Student: A histidine on one helix of this target, a DUF7674 domain-containing protein, meets tyrosines from both helices of an 87-residue minibinder.

The target sequence is: MSRISINFTTDLAERFEALKAVFSEHLHDNSGEILPHILVSDYLRRAQQCKNEQWVARFFAALETNFSGDYDDELSELLSVSVLEHIDPLNASDRELIQFLGMRMREEHRRIFGI

The starting binder is: DNIARREEGEISRERLKRVLRRIESYLMDFMRRQARLEKQLERLMKRGEGGSREERKRFKRRIKRKEKIIEYLEEALERREAELRED

Here is the predicted structure of the unmutated complex.
């Protein structure tokens, strides 16, 4: 696990007020350790809870900005396994998140689930 | 004072158990997805020319990346378990 994923998840909490409590709880729960794959999945669920709030579209846009689709890219792998794989197209609540995915992330999501 | 300290210790232990279950749950789900990915690669390799070279490379990279993720989550789990035992 590298500094890139840790910095990215920290920066998300600095940018999006609604994520600050999620980040703080994660640090507290993990004795000051950041586990990016768990933390990003928790960010996703917070966004799902707040899907009607204006910041959510900007949150997914920020994810898209850092997504190339190249599996050698650490952030693209993080977002694939902790965001895209967690958006189940057979789950009604999860389907509501698909509207927020940018072009590259939406293409990868379709590939992951074979749709 | 002794009651407050005991209650604080119980809250901390319950939080740690919750954290352990969260990490374990994530890891188990992740390992299940890893196993499916490995089976997909196995099927792709058996088809020979049926799967593209780039598609096989993509699966191999995903598998290697997920193996590293499993390792660090297992290490994090061990650290949390050690904290619980010390309590």
């Amino acid at each position: 696990m590298s500094r890139i994923s840790i910095n990215f998840t920290t920066d998300l909490a600095e940018r999006f007020e609604a994520l600050k409590a999620v980040f703080s709880e994660h640090l507290h729960d993990n004795s000051g350790e950041i586990l990016p794959h768990i933390l990003v999945s928790d960010y996703l669920r917070r966004a799902q809870q707040c899907k009607n709030e204006q910041w959510v579209a900007r949150f997914f846009a920020a994810l898209e900005t850092n997504f190339s689709g190249d599996y050698d890219d650490e952030l693209s792998e993080l977002l694939s396994v902790s965001v895209l794989e967690h958006i189940d197209p057979l789950n009604a609540s999860d389907r509501e998140l698909i509207q927020f995915l940018g072009m590259r992330m939406r293409e990868e999501h379709r590939r992951i689930f074979g749709i | 004072d002794n009651i407050a300290r005991r209650e604080e210790g119980e809250i901390s232990r319950e939080r740690l158990k919750r954290v352990l279950r969260r990490i374990e749950s994530y890891l188990m789900d992740f390992m299940r997805r890893q196993a499916r990915l490995e089976k997909q690669l196995e099927r792709l390799m058996k088809r020979g020319e049926g799967g593209s070279r780039e598609e096989r490379k993509r699966f191999k990279r995903r598998i290697k990346r997920k193996e590293k993720i499993i390792e660090y989550l297992e290490e994090a789990l061990e650290r949390r378990e050690a904290e619980l035992r010390e309590d």

What surrounds that histidine?

Tutor: It is target H37, in a patch with the hydrophobic L35 and I38. The wider site is rich in acids, including D29, E33, D42, E77 and E85. Every structure and binding outcome here comes from computation, with no experimental measurement behind it. Each variant is compared with the parent, the best design so far.

Student: Binder R33, on helix 1, forms a salt bridge with target E85. What does R to M at position 33 do?

Tutor: Predicted affinity is lower. Methionine still rests against E85 but cannot pair with its charge, which probably explains the drop.

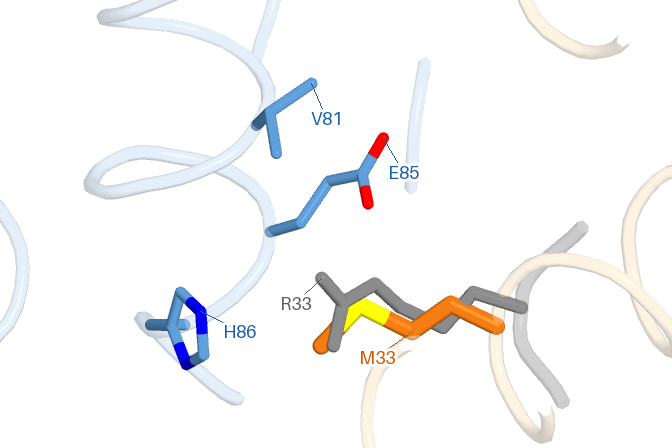
R to M at position 33 near target E85 and H86, with the old side chain gray, the new one orange and target residues blue. Each close-up shows one of several predicted models, with close polar atoms joined by dashes; the description keeps to bonds found in a majority of the models.

Student: On the same helix, R22 hydrogen-bonds to target S41 and pairs with D42. What about R to L at position 22?

Tutor: This variant has much lower predicted affinity. Its placement is too uncertain to describe new contacts, though leucine could supply neither of the arginine's polar interactions.

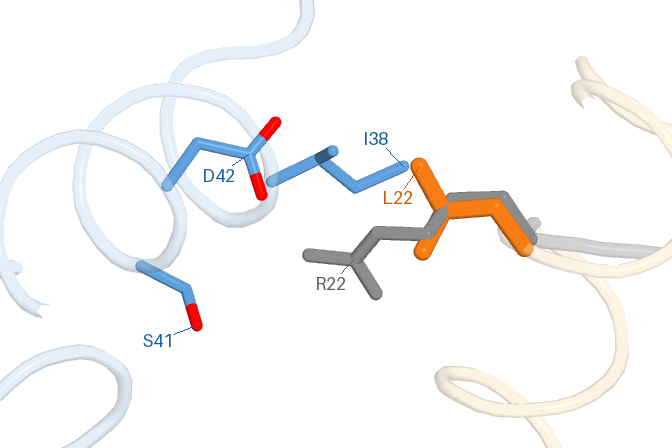
R to L at position 22, with target I38, S41 and D42.

Student: Binder Y26, on helix 1, touches target H37, I38 and H86, and hydrogen-bonds to S82 and the H37 backbone. How does Y to F at position 26 fare?

Tutor: Predicted affinity is higher, and this becomes the parent. The ring keeps its packing partners without the hydrogen bonds. Perhaps those bonds do not repay the cost of taking the hydroxyl out of water.

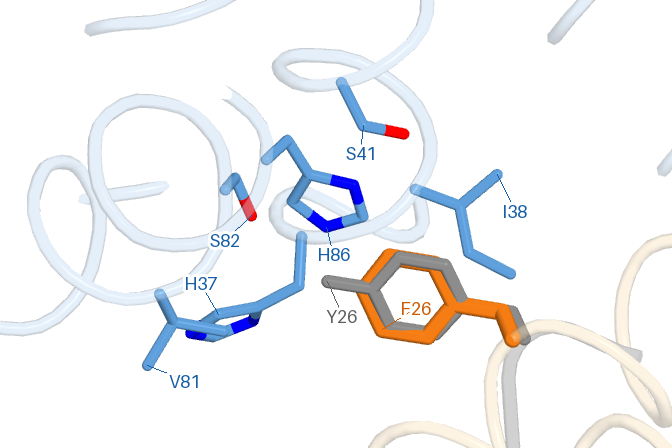
Y to F at position 26, among target H37, I38, S82 and H86.

Student: On binder helix 2, L73 leans on target I38. What follows from L to A at position 73?

Tutor: Predicted affinity falls sharply, and no reliable bound arrangement emerges. Alanine is probably too short to fill the space against I38.

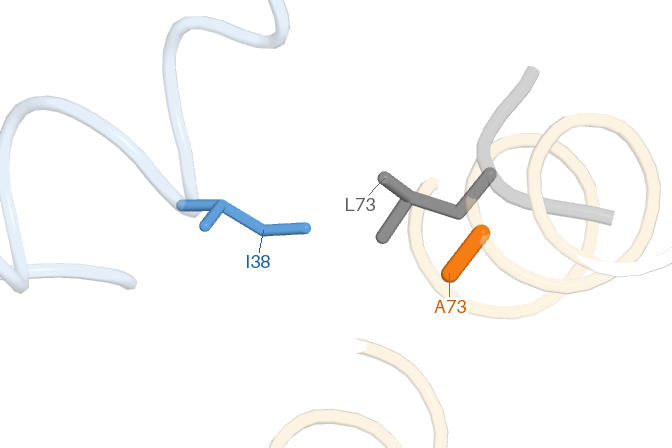
L to A at position 73, beside target I38.

Student: And L to E at position 73, at that same contact?

Tutor: Again, predicted affinity is much lower. Glutamate reaches I38, but binder Y72 loses its contact with target P36 and its bond to the H37 backbone. Together, these substitutions suggest the position needs both bulk and hydrophobic character.

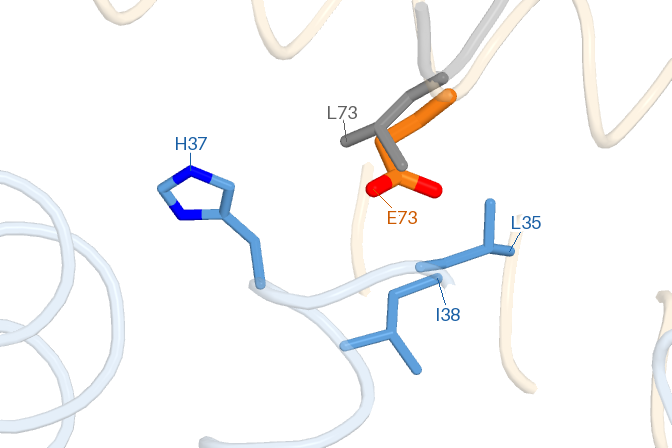
L to E at position 73, with target L35, H37 and I38.

Student: Binder V19, on helix 1, touches target D29. What happens with V to K at position 19?

Tutor: The substitution lowers predicted affinity. Lysine touches D29 without forming a salt bridge, so it may add flexibility and charge for little return.

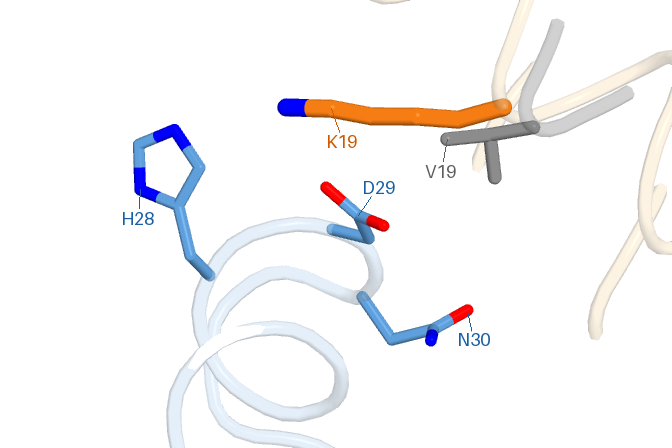
V to K at position 19, near target H28, D29 and N30.

Student: Binder Y72, on helix 2, lies against target M1, L35, P36 and H37, hydrogen-bonding to the histidine's side chain and backbone. What about Y to K at position 72?

Tutor: Predicted affinity is lower. Lysine finds no lasting contact with the target, presumably because a thin, charged chain cannot cover the surface that the ring does.

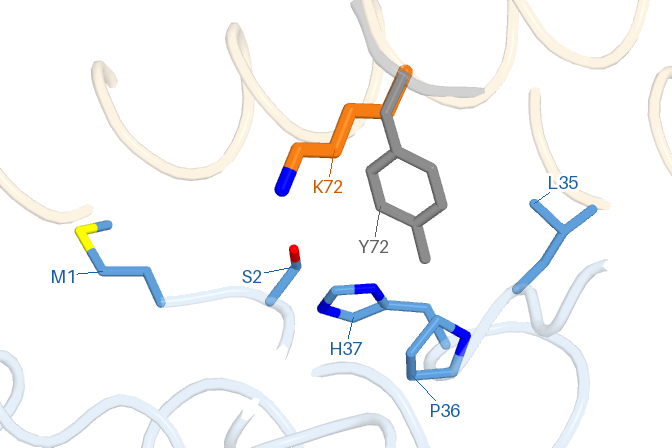
Y to K at position 72, with target M1, L35, P36 and H37.

Student: The parent's F26 touches target H37, I38 and H86. How does F to I at position 26 compare?

Tutor: It comes out far lower in predicted affinity. Isoleucine keeps only I38, while binder I23 loses target L35 and I38. A side chain that branches close to the backbone may fit poorly here and disturb neighboring packing.

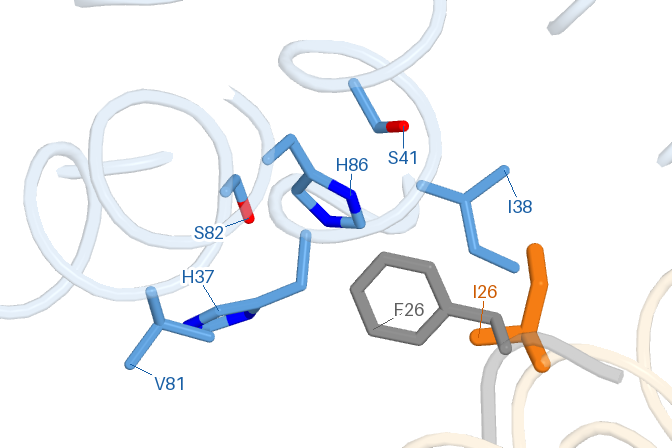
F to I at position 26, among target H37, I38 and H86.

Student: Binder R15, early in helix 1, rests on target H28 and pairs with D29. What does R to L at position 15 give?

Tutor: A large drop in predicted affinity. Leucine only grazes those residues, and the missing salt bridge is a likely cause.

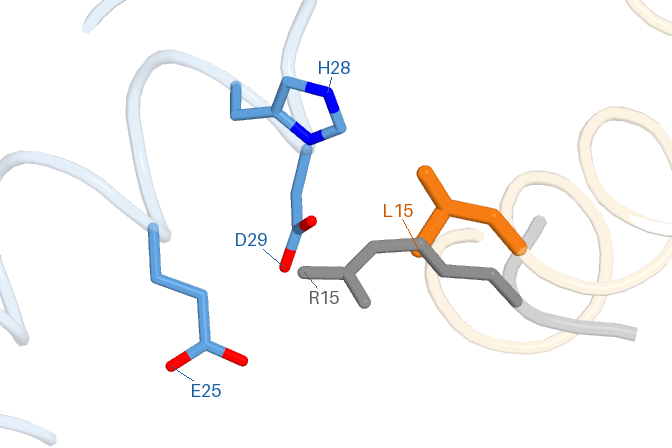
R to L at position 15, near target E25, H28 and D29.

Student: Back at the binder ring that meets target H37, I38 and H86, what about F to E at position 26?

Tutor: Predicted affinity is about unchanged, and the parent keeps phenylalanine. Glutamate touches I38 and hydrogen-bonds to H86, while binder F30 gains contact with target H37. These interactions may compensate for the ring, so an aromatic residue is not the only option here.

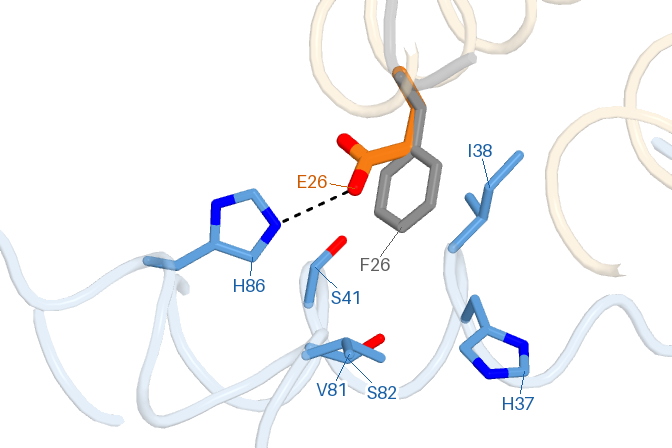
F to E at position 26, with target H37, I38 and H86.

Student: Binder R65, on helix 2, touches target Y71 and E77 and hydrogen-bonds to the Y71 backbone. What comes of R to D at position 65?

Tutor: Predicted affinity is higher, so the parent now carries D65 alongside F26. Aspartate touches only E77, which does not explain the gain. Elsewhere, binder R33 gains packing and a hydrogen bond with target H86, and binder Q34 bonds to target E85, although binder F26 loses H86 and binder K66 loses its E85 salt bridge. The benefit may come from a small resettling of the interface.

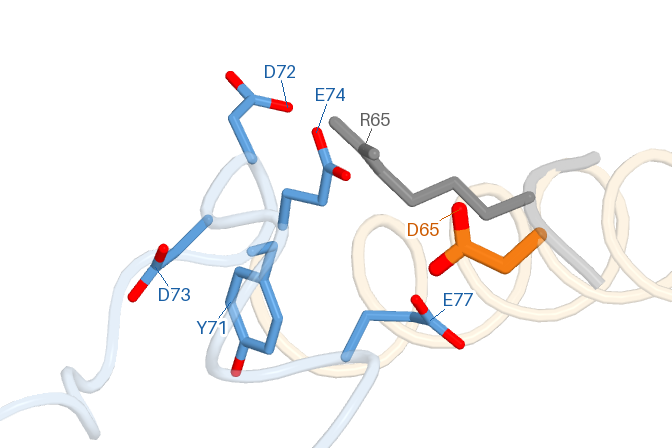
R to D at position 65, near target Y71, D72 and E77.

Student: Binder R33 now engages both E85 and H86 on the target. What does R to M at position 33 do in this parent?

Tutor: This time predicted affinity is much lower. Methionine retains only packing against E85, and binder Q34 loses its hydrogen bond. The same substitution plausibly costs more because the arginine now does more.

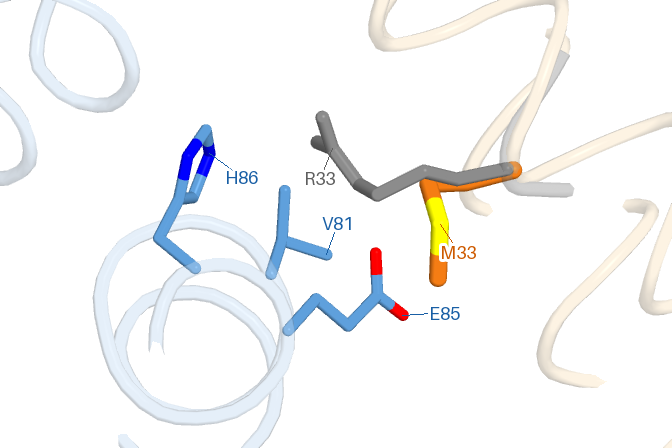
R to M at position 33, with target V81, E85 and H86.

Student: Binder Y72 still covers target M1, L35, P36 and H37. And Y to E at position 72?

Tutor: Predicted affinity drops steeply. Like lysine, glutamate makes no stable contact with the target. With either charge disfavored, the likely loss is tyrosine's combination of broad packing and hydrogen bonding.

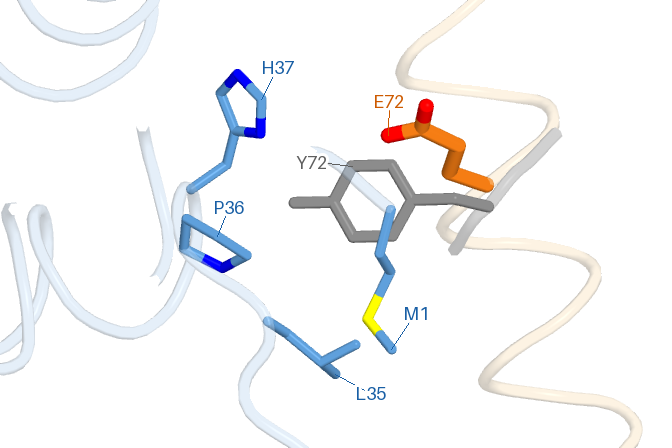
Y to E at position 72, beside target M1, L35, P36 and H37.

Student: Here binder R15 hydrogen-bonds to target H28 and pairs with D29, packing against both. How about R to T at position 15?

Tutor: The variant is far lower in predicted affinity. Threonine touches D29 but makes neither polar interaction. As with leucine, this suggests that arginine's reach and charge matter.

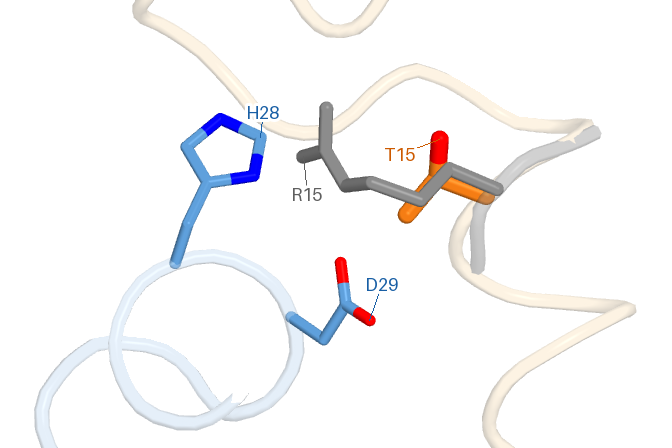
R to T at position 15, with target H28 and D29.

Student: Binder E54, on helix 2, has no persistent target contact. What does E to M at position 54 change?

Tutor: Predicted affinity stays essentially level, and E54 remains. Methionine finds no regular partner either, so this position probably lies outside the working interface.

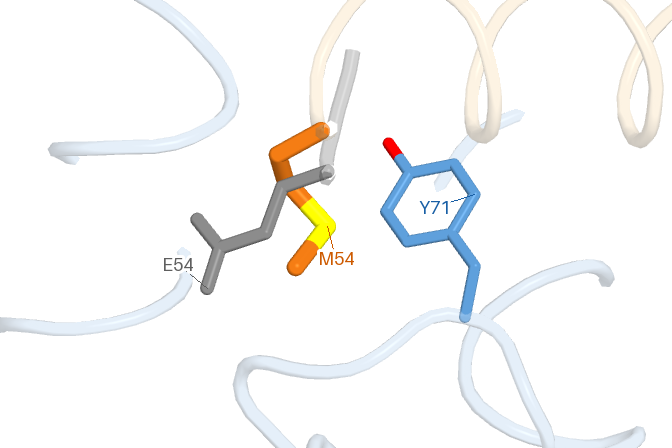
E to M at position 54, with target Y71.

Student: Binder R58, on helix 2, touches target Y71 and the like-charged R111, and pairs with E108. What about R to E at position 58?

Tutor: Reversing the charge lowers predicted affinity. Glutamate keeps Y71 but sits near the acidic E108, apparently trading a salt bridge for repulsion.

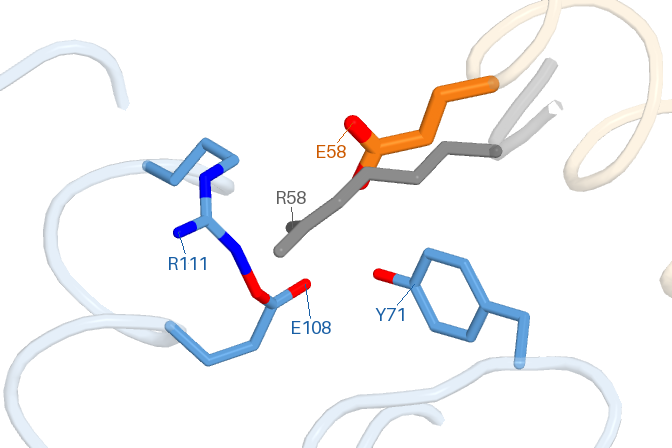
R to E at position 58, among target Y71, E108 and R111.

Student: Late in helix 2, binder R80 rests on target N30 and pairs with E33. How does R to H at position 80 fare?

Tutor: Much lower predicted affinity results. Histidine touches N30 and hydrogen-bonds to it, but the salt bridge is gone. Being shorter and mostly neutral, it probably cannot replace arginine against this acidic loop residue.

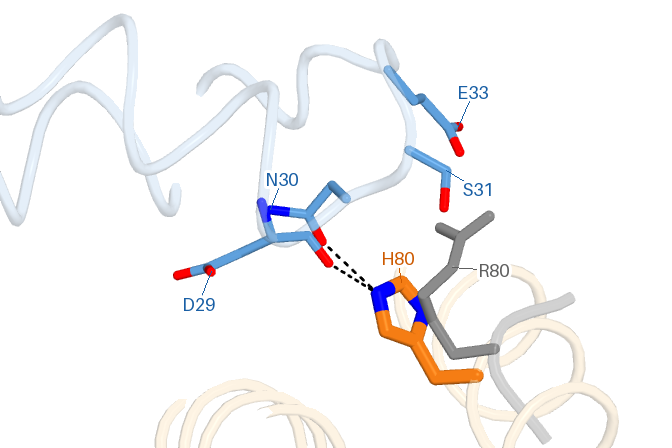
R to H at position 80, near target N30, S31 and E33.

Student: Binder Q34, on helix 1, hydrogen-bonds to target E85. What happens with Q to D at position 34?

Tutor: Predicted affinity is far lower. Aspartate holds no consistent contact, and binder R33 loses its hold on target H86. Unlike glutamine, a charged aspartate cannot donate a hydrogen bond, and it may be repelled by E85.

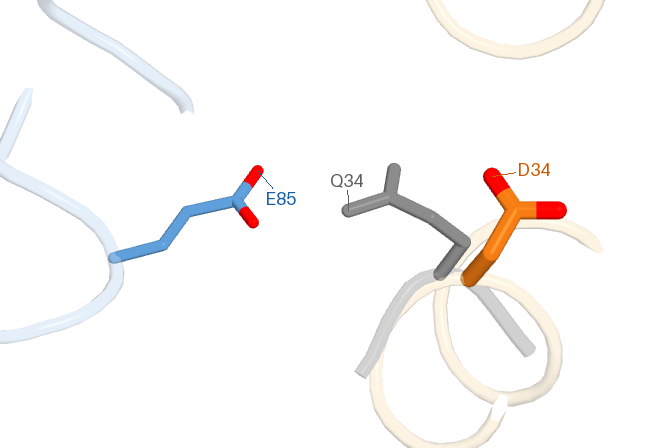
Q to D at position 34, beside target E85.

Student: Which design comes out best overall?

Tutor: The one carrying Y to F at position 26 and R to D at position 65. Its predicted affinity is much higher than the starting binder's, and its interface is modelled with confidence.

Its sequence is: DNIARREEGEISRERLKRVLRRIESFLMDFMRRQARLEKQLERLMKRGEGGSREERKRFKRRIKDKEKIIEYLEEALERREAELRED

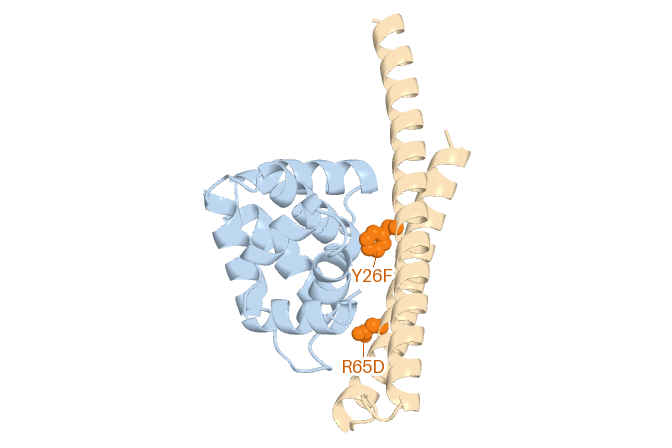
The whole final complex, with the target pale blue, the binder pale orange and the substituted F26 and D65 as orange spheres.

Student: So what does this target want from a binder?

Tutor: The predictions favor close packing over target L35, H37 and I38, with tyrosine at binder position 72, a sizeable hydrophobic residue such as leucine at 73, and phenylalanine at 26, where glutamate does about as well. Around that patch, they favor arginines reaching target acids: binder R15 to D29, R22 to D42, R33 to E85 and R80 to E33, with a smaller penalty for replacing R58 near E108. Binder position 34 suits a hydrogen-bond donor such as glutamine.

On the binder, they argue against removing those arginines, shrinking position 73 or making it acidic, putting either charge at 72, or placing isoleucine at 26, lysine at 19 or aspartate at 34. An acidic site does not call for positive charge everywhere, however: at binder position 65, the predictions prefer aspartate to arginine.